# Mutating a minibinder against a Mucilaginibacter lectin domain

The target was a bulb-type lectin domain-containing protein from Mucilaginibacter.

Target sequence: MRYTIDLNKITLANGYSIEFNYKIKKTLTVHDVVIIVIDPPYDVIYNYNVFAISLTGDFLWRIGEIGSYCWESDHCPYVEAIVNENHELVLFNWCDTAVIVNYQTGQVIRTYQTK

Starting binder sequence: PPVTPEEIRELRALIEELGRIIEANEPRFGRYIPLHRFAVLSLDRAAAEGDRAAYDRALRLAEDLRAIVSQ

The two are predicted to dock like this:
Amino acid sequence: MRYTIDLNKITLANGYSIEFNYKIKKTLTVHDVVIIVIDPPYDVIYNYNVFAISLTGDFLWRIGEIGSYCWESDHCPYVEAIVNENHELVLFNWCDTAVIVNYQTGQVIRTYQTK
Amino acid sequence: PPVTPEEIRELRALIEELGRIIEANEPRFGRYIPLHRFAVLSLDRAAAEGDRAAYDRALRLAEDLRAIVSQ
Repeated sequence: MRYTIDLNKITLANGYSIEFNYKIKKTLTVHDVVIIVIDPPYDVIYNYNVFAISLTGDFLWRIGEIGSYCWESDHCPYVEAIVNENHELVLFNWCDTAVIVNYQTGQVIRTYQTK
Repeated sequence: PPVTPEEIRELRALIEELGRIIEANEPRFGRYIPLHRFAVLSLDRAAAEGDRAAYDRALRLAEDLRAIVSQ
């Protein structure tokens, strides 16, 4: 199962491609879901910069607001995505917040501070 | 049942209009450009394959975008 990344474009094994408005910084496959973190410019507030697609290119979800830990006026884009020891999808934003997310739905399960 | 050409035509007109609104106010709506691109892709799949599920995904995205630009 494969996809390729070229700047802002992801091309899936079935030949479908999706272009984002910013370059792709990180991808992670969790079971049959591709998690995509895009890299907005520093001078743009774009904090909901994580998307999930199926291996066939279907849109599944985009990360949503996480409440009081991230404000609209702050530059808090996500910068990292991992699967932890408990097999949970964890996203880390630039503002020291880790967000545990249901990989199938994008629903925020819980958050914690990394500092 | 398979998606009709009429359904495709109507939803495409809506999605194209939403695209124009987003482009006309990029500072306000530019963060929704990827969702608009997913709506176009899903509708193209519905048109090419007659896929009701792809149509329903495109429709849901279009409705979300319409709500956003109407605020």

All structures here were predicted, and every binding outcome was computed from them rather than measured.

## The first half of helix 2

Step 1 changed the binder's tyrosine 32 to glutamate and proline 34 to leucine. Tyr32 had rested against the target's Arg62, and Pro34 against its Phe20, Asn21 and Phe51. With both mutations in place, the binder was predicted to underperform the baseline, the starting design. No reliable bound pose emerged. Leucine may have fitted the aromatic patch less well than the compact proline ring, though either mutation could have been responsible.

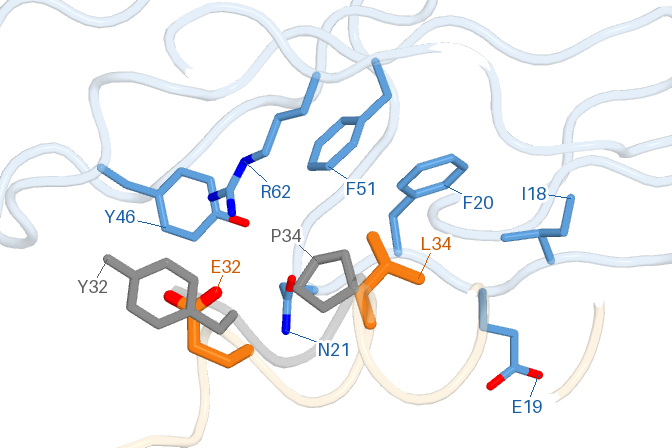
Proline 34 to leucine and tyrosine 32 to glutamate near the target's Phe20, Phe51 and Arg62, with old side chains gray, new ones orange and target residues blue. The close-ups each come from a single predicted structure, whose polar contacts are dashed; a bond that most other predictions lack is treated as absent in the text.

Step 2 changed arginine 31 to aspartate, arginine 37 to glutamate and arginine 57 to lysine. Arg31 had packed against the target's Tyr46 and hydrogen-bonded through its own backbone to Tyr46 and Arg62. Arg37 had bonded to the target's backbone at Glu19 and Phe20, and Arg57 had formed a salt bridge with its Asp58. The set was roughly neutral for predicted binding, and the baseline stayed. Asp31 added a salt bridge to Arg62, Glu37 lay against Ile18 instead, and Lys57 bonded to the Phe59 backbone. Gains and losses may have cancelled.

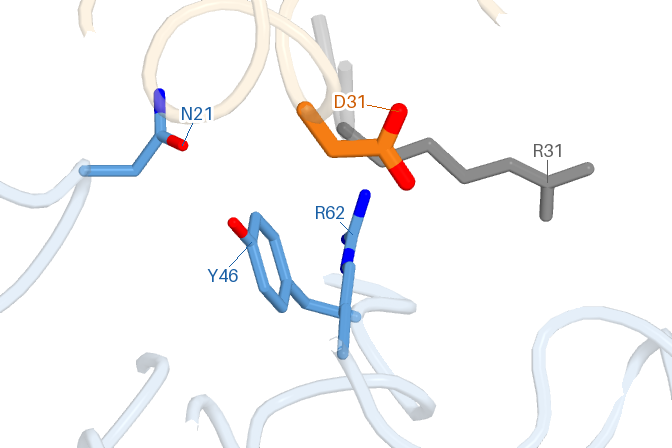
Arginine 31 to aspartate beside the target's Asn21, Tyr46 and Arg62.

Step 3 changed arginine 37 to tyrosine and glutamate 49 to leucine, replacing hydrogen-bond partners of the target's Glu19 and Phe20 backbone and of its Tyr16, respectively. When these entered the baseline, predicted binding declined. The binder could not be placed with confidence, perhaps because two flexible polar side chains had given way to more hydrophobic ones.

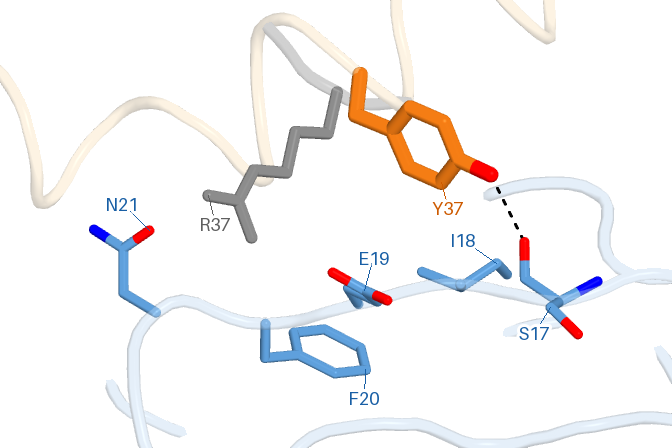
Arginine 37 to tyrosine beside the target's Ile18, Glu19 and Phe20.

Step 4 changed glycine 30 to tyrosine, proline 34 to tryptophan and phenylalanine 38 to leucine. The Gly30 backbone had bonded to the target's Asn21, Pro34 had sat on its aromatic patch, and Phe38 had packed against its Ile18, Phe20, Ile53 and Phe59. This binder was predicted to fall short of the baseline, and its pose was uncertain. Large rings could have crowded a close approach, while leucine offered less hydrophobic surface than phenylalanine.

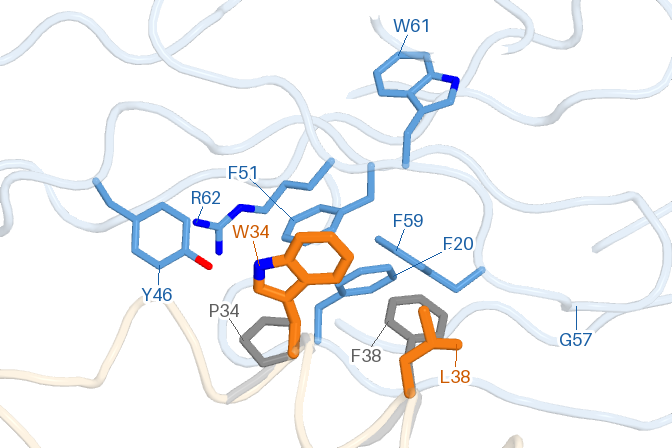
Phenylalanine 38 to leucine and proline 34 to tryptophan, laid onto the baseline pose near the target's Phe20, Phe51 and Phe59.

## The side facing the target's Tyr16 and Asp58

Step 5 changed arginine 37 to glutamine, arginine 45 to tyrosine and glutamate 49 to leucine. Arg37 had bonded to the target's backbone and Glu49 to its Tyr16. Arg45 had packed on Tyr16, bonded to the Thr56 backbone and paired with Asp58. The combination was a setback for predicted binding and gave no dependable pose. Tyrosine could not supply a positive charge opposite Asp58, one plausible cost among several.

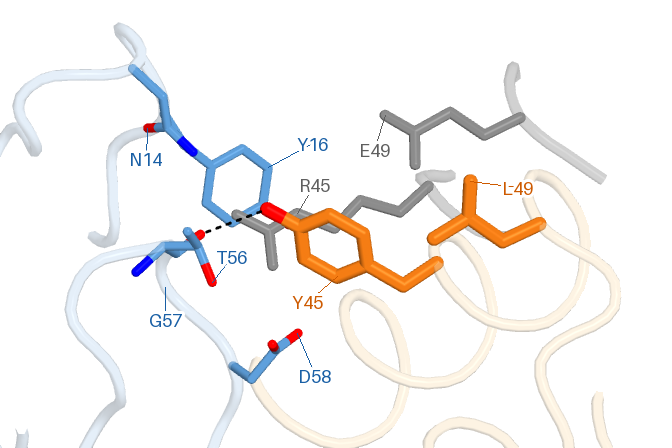
Arginine 45 to tyrosine and glutamate 49 to leucine near the target's Tyr16, Thr56 and Asp58.

Step 6 changed tyrosine 32 to valine, leucine 41 to arginine and arginine 45 to alanine. The old residues had touched the target's Arg62, its Ile18, and its Tyr16, Thr56 and Asp58, respectively. Predicted binding weakened, with no convincing placement. Alanine was too short and nonpolar to replace the Arg45 bonds, although its effect was not isolated.

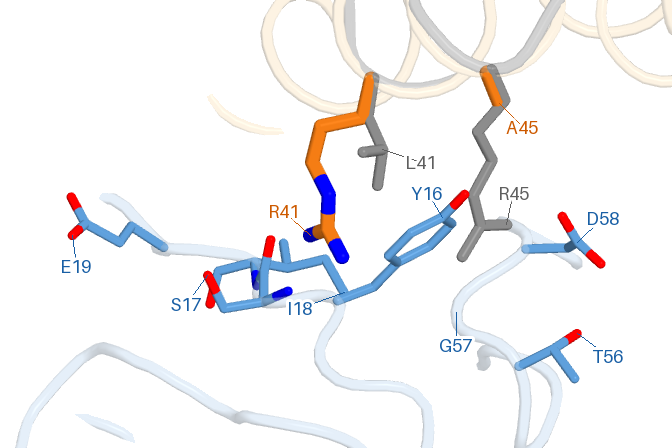
Arginine 45 to alanine and leucine 41 to arginine, overlaid on the baseline pose near the target's Tyr16, Ile18 and Asp58.

Step 7 changed phenylalanine 38 to isoleucine and arginine 57 to aspartate. Phe38 had occupied the target's hydrophobic patch, and Arg57, on helix 3, had paired with its Asp58. With these in place, the binder was expected to trail the baseline, and its position was unresolved. Poorer packing and repulsion between the two aspartates were both reasonable explanations.

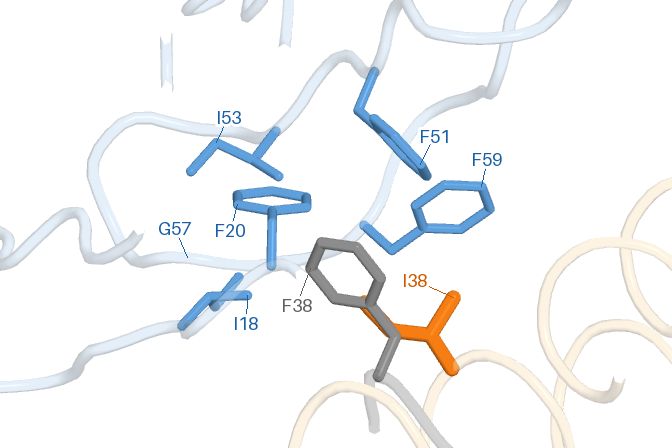
Phenylalanine 38 to isoleucine among the target's Ile18, Phe20, Ile53 and Phe59.

## The flanks at the target's Arg62 and Ser17

Step 8 changed arginine 31 to glutamine, leucine 41 to arginine and aspartate 64 to glutamate. Arg31 had contacted the target's Tyr46 and Arg62, Leu41 had touched its Ile18, and Asp64 had no stable partner. Together they were a large improvement for predicted binding and became the baseline. Gln31 still packed on Tyr46 and hydrogen-bonded to Arg62, Arg41 reached the Ser17 backbone, and Glu64 remained free. Removing a positive charge beside Arg62 and bonding to the target's strand may both have helped. Arg41 had also appeared in step 6, so it was no guarantee on its own.

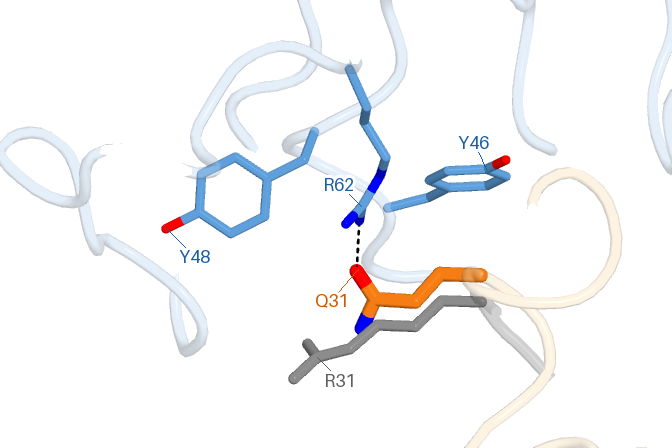
Arginine 31 to glutamine beside the target's Tyr46, Tyr48 and Arg62.

Step 9 changed proline 1 to methionine, proline 27 to glutamate and leucine 35 to aspartate. Only Leu35 had consistently touched the target, at Phe59 and Arg62. When these were introduced, predicted binding improved, and all three were carried forward. Asp35 formed a salt bridge with Arg62, and the binder's Gln31 backbone bonded to the same residue; Met1 and Glu27 made no lasting contact. The charge pairing may have outweighed losses elsewhere, as the binder's Arg37 let go of the target's Glu19 backbone, and Arg45 of its Tyr16 and Thr56.

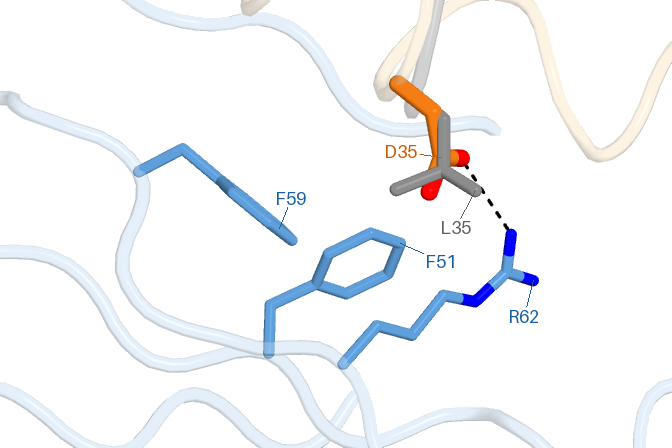
Leucine 35 to aspartate near the target's Phe51, Phe59 and Arg62.

Step 10 changed arginine 41 to lysine and aspartate 51 to serine. Arg41 had bonded to the target's Ser17 backbone, while Asp51, in a loop, had no regular contact. With both in place, the binder was predicted to outperform the baseline and replaced it. Lys41 kept the bond and also packed against Tyr16 and Ile18, while Ser51 stayed unengaged. The binder's Arg37 and Arg45 regained their bonds to the target's Glu19 and Thr56 backbones. Lysine's slimmer end may have let the helix settle closer.

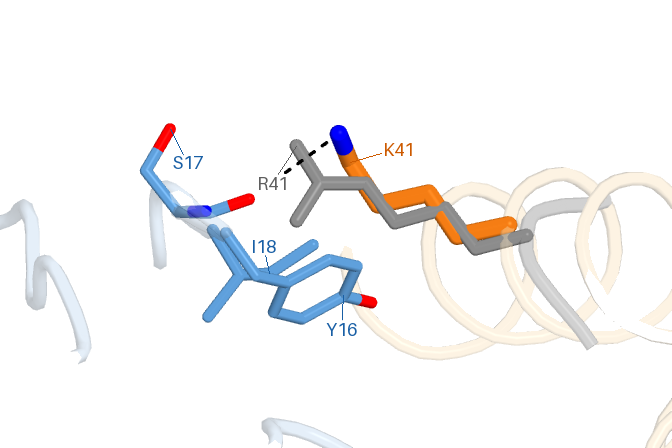
Arginine 41 to lysine beside the target's Tyr16, Ser17 and Ile18.

## Around the target's Ile18 and Glu19

Step 11 changed threonine 4 to serine, arginine 37 to asparagine and serine 42 to alanine. Of these, only Arg37 had steady contacts, packing on the target's Ile18 and bonding to its Glu19 backbone. The set was a major setback for predicted binding. Asn37 only grazed Glu19, Ala42 brushed Tyr16, and Ser4 had no stable partner. The binder's Arg60 also lost a bond to the target's Leu60 backbone. Asparagine was probably too short to do arginine's job.

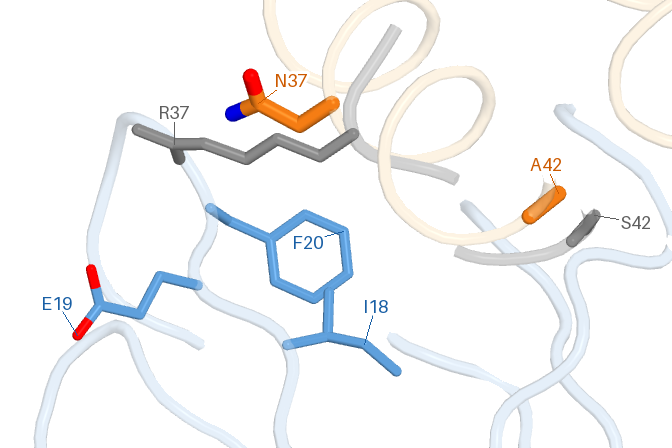
Arginine 37 to asparagine and serine 42 to alanine, with the target's Ile18, Glu19 and Phe20.

Step 12 changed glutamine 31 to tyrosine, proline 34 to methionine and arginine 37 to glycine. Gln31 had met the target's Tyr46 and Arg62, Pro34 its aromatic patch, and Arg37 its Ile18 and Glu19. Predicted binding fell sharply. Tyr31 extended its contacts to Tyr48, Met34 kept proline's partners, and the binder gained some packing on the target's Ile66 and Phe51. However, Gly37 held nothing, and the binder's Gly30 lost its bond to the target's Asn21. Those losses, perhaps with glycine loosening the helix, seemed to outweigh the extra packing.

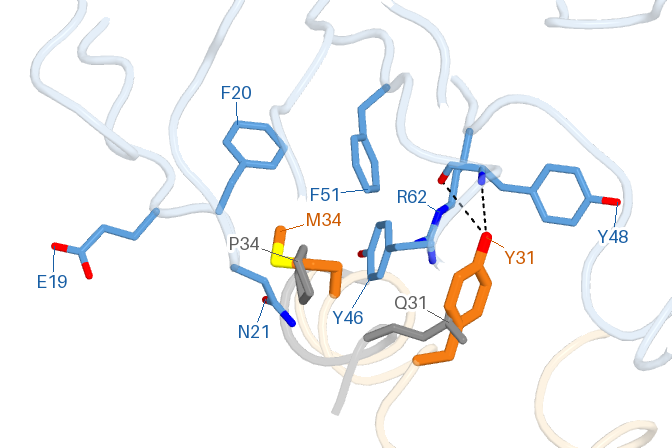
Proline 34 to methionine and glutamine 31 to tyrosine near the target's Phe20, Tyr46, Tyr48 and Arg62.

Step 13 changed arginine 37 to asparagine and arginine 60 to alanine. These had bonded to the target's backbone at Glu19 and Leu60, respectively. With the pair in place, the binder was predicted to lag far behind the baseline. Asn37 hardly reached Glu19, and Ala60 made no sustained contact. The same bonds had disappeared in step 11, suggesting that at least one mattered.

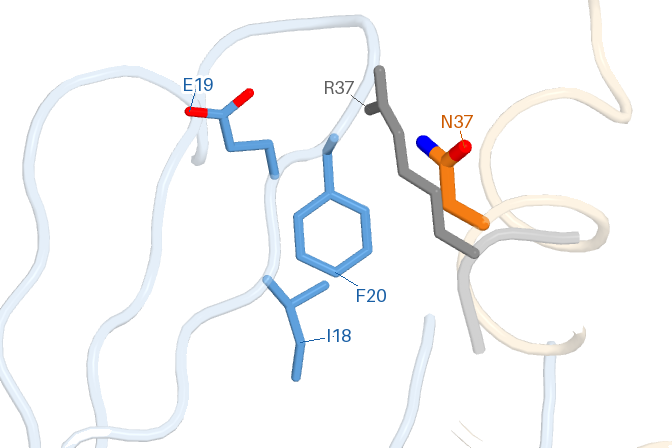
Arginine 37 to asparagine opposite the target's Ile18, Glu19 and Phe20.

## Across helices 2 and 3

Step 14 changed proline 34 to tyrosine, arginine 45 to glutamate and leucine 61 to phenylalanine. Pro34 had packed on the target's Phe20, Asn21 and Phe51, Arg45 had held its Thr56 and Asp58, and Leu61 had touched its Phe59. The trio was a severe setback for predicted binding, leaving no trustworthy pose. Glutamate probably repelled Asp58, and either new ring could have crowded the interface.

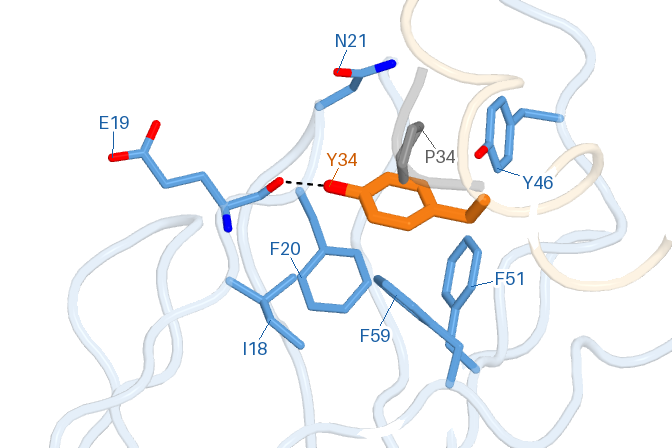
Proline 34 to tyrosine near the target's Phe20, Asn21 and Phe51.

Step 15 changed glutamine 31 to aspartate and lysine 41 to phenylalanine. Gln31 had contacted the target's Tyr46 and Arg62, and Lys41 its Tyr16, Ser17 and Ile18. When these were introduced, predicted binding dropped steeply. Asp31 gained hydrogen bonds to Tyr46 and a salt bridge with Arg62. Phe41 packed on Tyr16 and Gly57 but gave up Ile18 and the Ser17 bond. Since Asp31 had been tolerated in step 2, position 41 was the likelier cause, although Asp31 now also had the binder's like-charged Asp35 nearby.

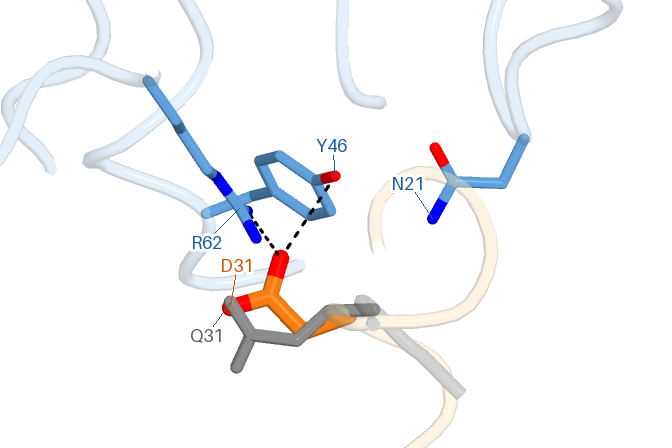
Glutamine 31 to aspartate beside the target's Asn21, Tyr46 and Arg62.

Step 16 changed arginine 37 to glutamine and lysine 41 to arginine. Both old residues had packed on the target's Ile18, while bonding to its backbone at Glu19 and Ser17, respectively. This binder was predicted to underperform the baseline by a wide margin. Gln37 only skimmed Ile18 and Glu19, and Arg41 kept the Ser17 bond without lysine's packing. A looser hold on this strand was the likely cost, despite added packing on the target's Arg62 and Phe51.

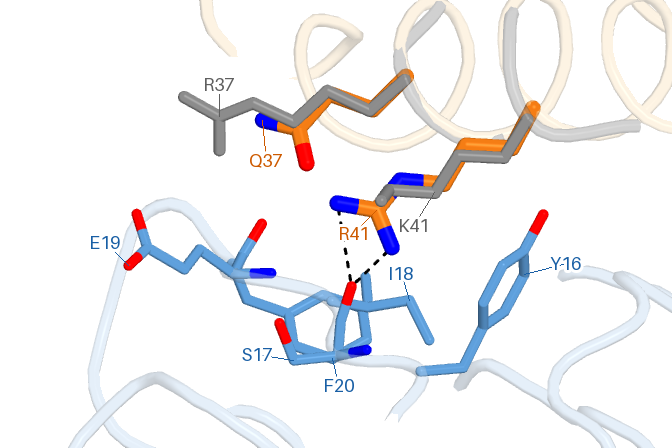
Lysine 41 to arginine and arginine 37 to glutamine along the target's Tyr16 to Phe20.

Step 17 changed glutamine 31 to tyrosine and arginine 45 to glutamine. Gln31 had touched the target's Tyr46 and Arg62, and Arg45 had bonded to its Thr56 and Asp58. The pair was a setback for predicted binding. Tyr31 again reached Tyr48, but Gln45 scarcely met Asp58, which paired with the binder's Lys41 instead. The binder's Arg60 also released the target's Leu60. The new contacts apparently did not compensate for these lost bonds.

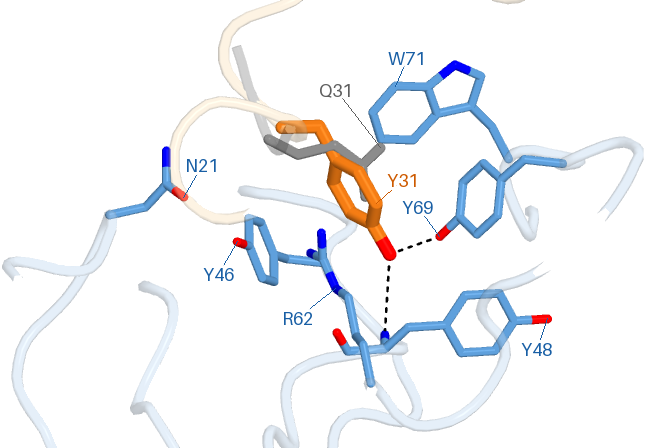
Glutamine 31 to tyrosine near the target's Tyr46, Tyr48 and Arg62.

Step 18 changed phenylalanine 38 to valine and arginine 60 to methionine. Phe38 had covered the target's hydrophobic patch, and Arg60 had bonded to its Leu60 backbone. Predicted binding declined greatly, and no bound arrangement was credible. Valine probably left the patch underfilled, and methionine could not donate arginine's hydrogen bond.

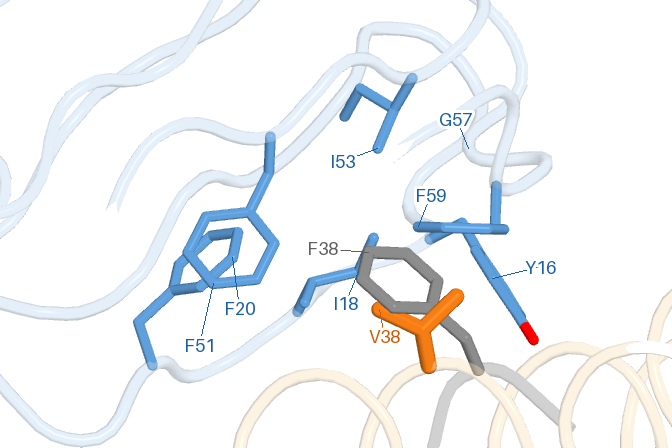
Phenylalanine 38 to valine among the target's Ile18, Phe20, Ile53 and Phe59.

## What the predictions favored

The best design was the step 10 baseline, carrying the mutations of steps 8, 9 and 10. It had a confidently modelled interface and was predicted to bind far better than the starting design.

Final binder sequence: MPVTPEEIRELRALIEELGRIIEANEERFGQYIPDHRFAVKSLDRAAAEGSRAAYDRALRLAEELRAIVSQ

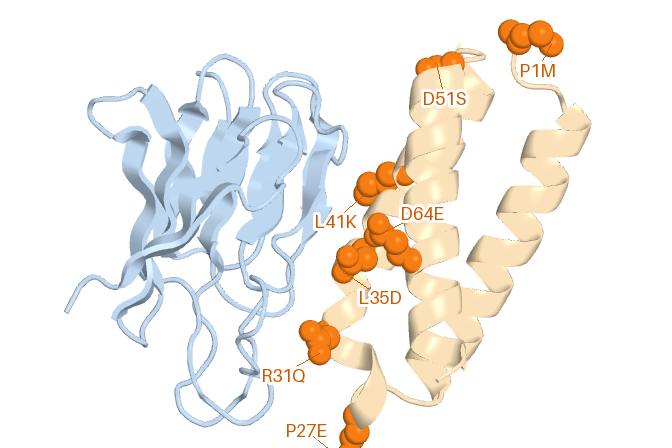
The final complex, with the target pale blue, the binder pale orange and side chains that differ from the start as orange spheres.

Mutations always came in groups, so preferences at single positions remained inferences. At the center, the predictions favored an aromatic Phe38 against the target's Ile18, Phe20, Ile53 and Phe59, and a compact Pro34 against its Phe20, Asn21 and Phe51. The binder's Leu61 added packing on Phe59, and its Gly30 backbone bonded to Asn21.

Around that center, they favored long, positively charged binder side chains: Arg37 and Lys41 lying on the target's Ile18 and bonding to its strand backbone, Arg45 reaching its Thr56 and Asp58, Arg57 beside its Asp58, and Arg60 bonding to its Leu60 backbone. Near the target's Arg62, they favored a neutral, polar Gln31 and an acidic Asp35.

The predictions argued against smaller aliphatic residues at binder position 38, bulkier ones at 34, loss of the positive charge at 45, and acids facing the target's Asp58. Every design with an uncharged residue at 37 also fared worse, although glutamate there was tolerated in one early combination. Extra packing was not enough in designs that gave up hydrogen bonds to the target's backbone.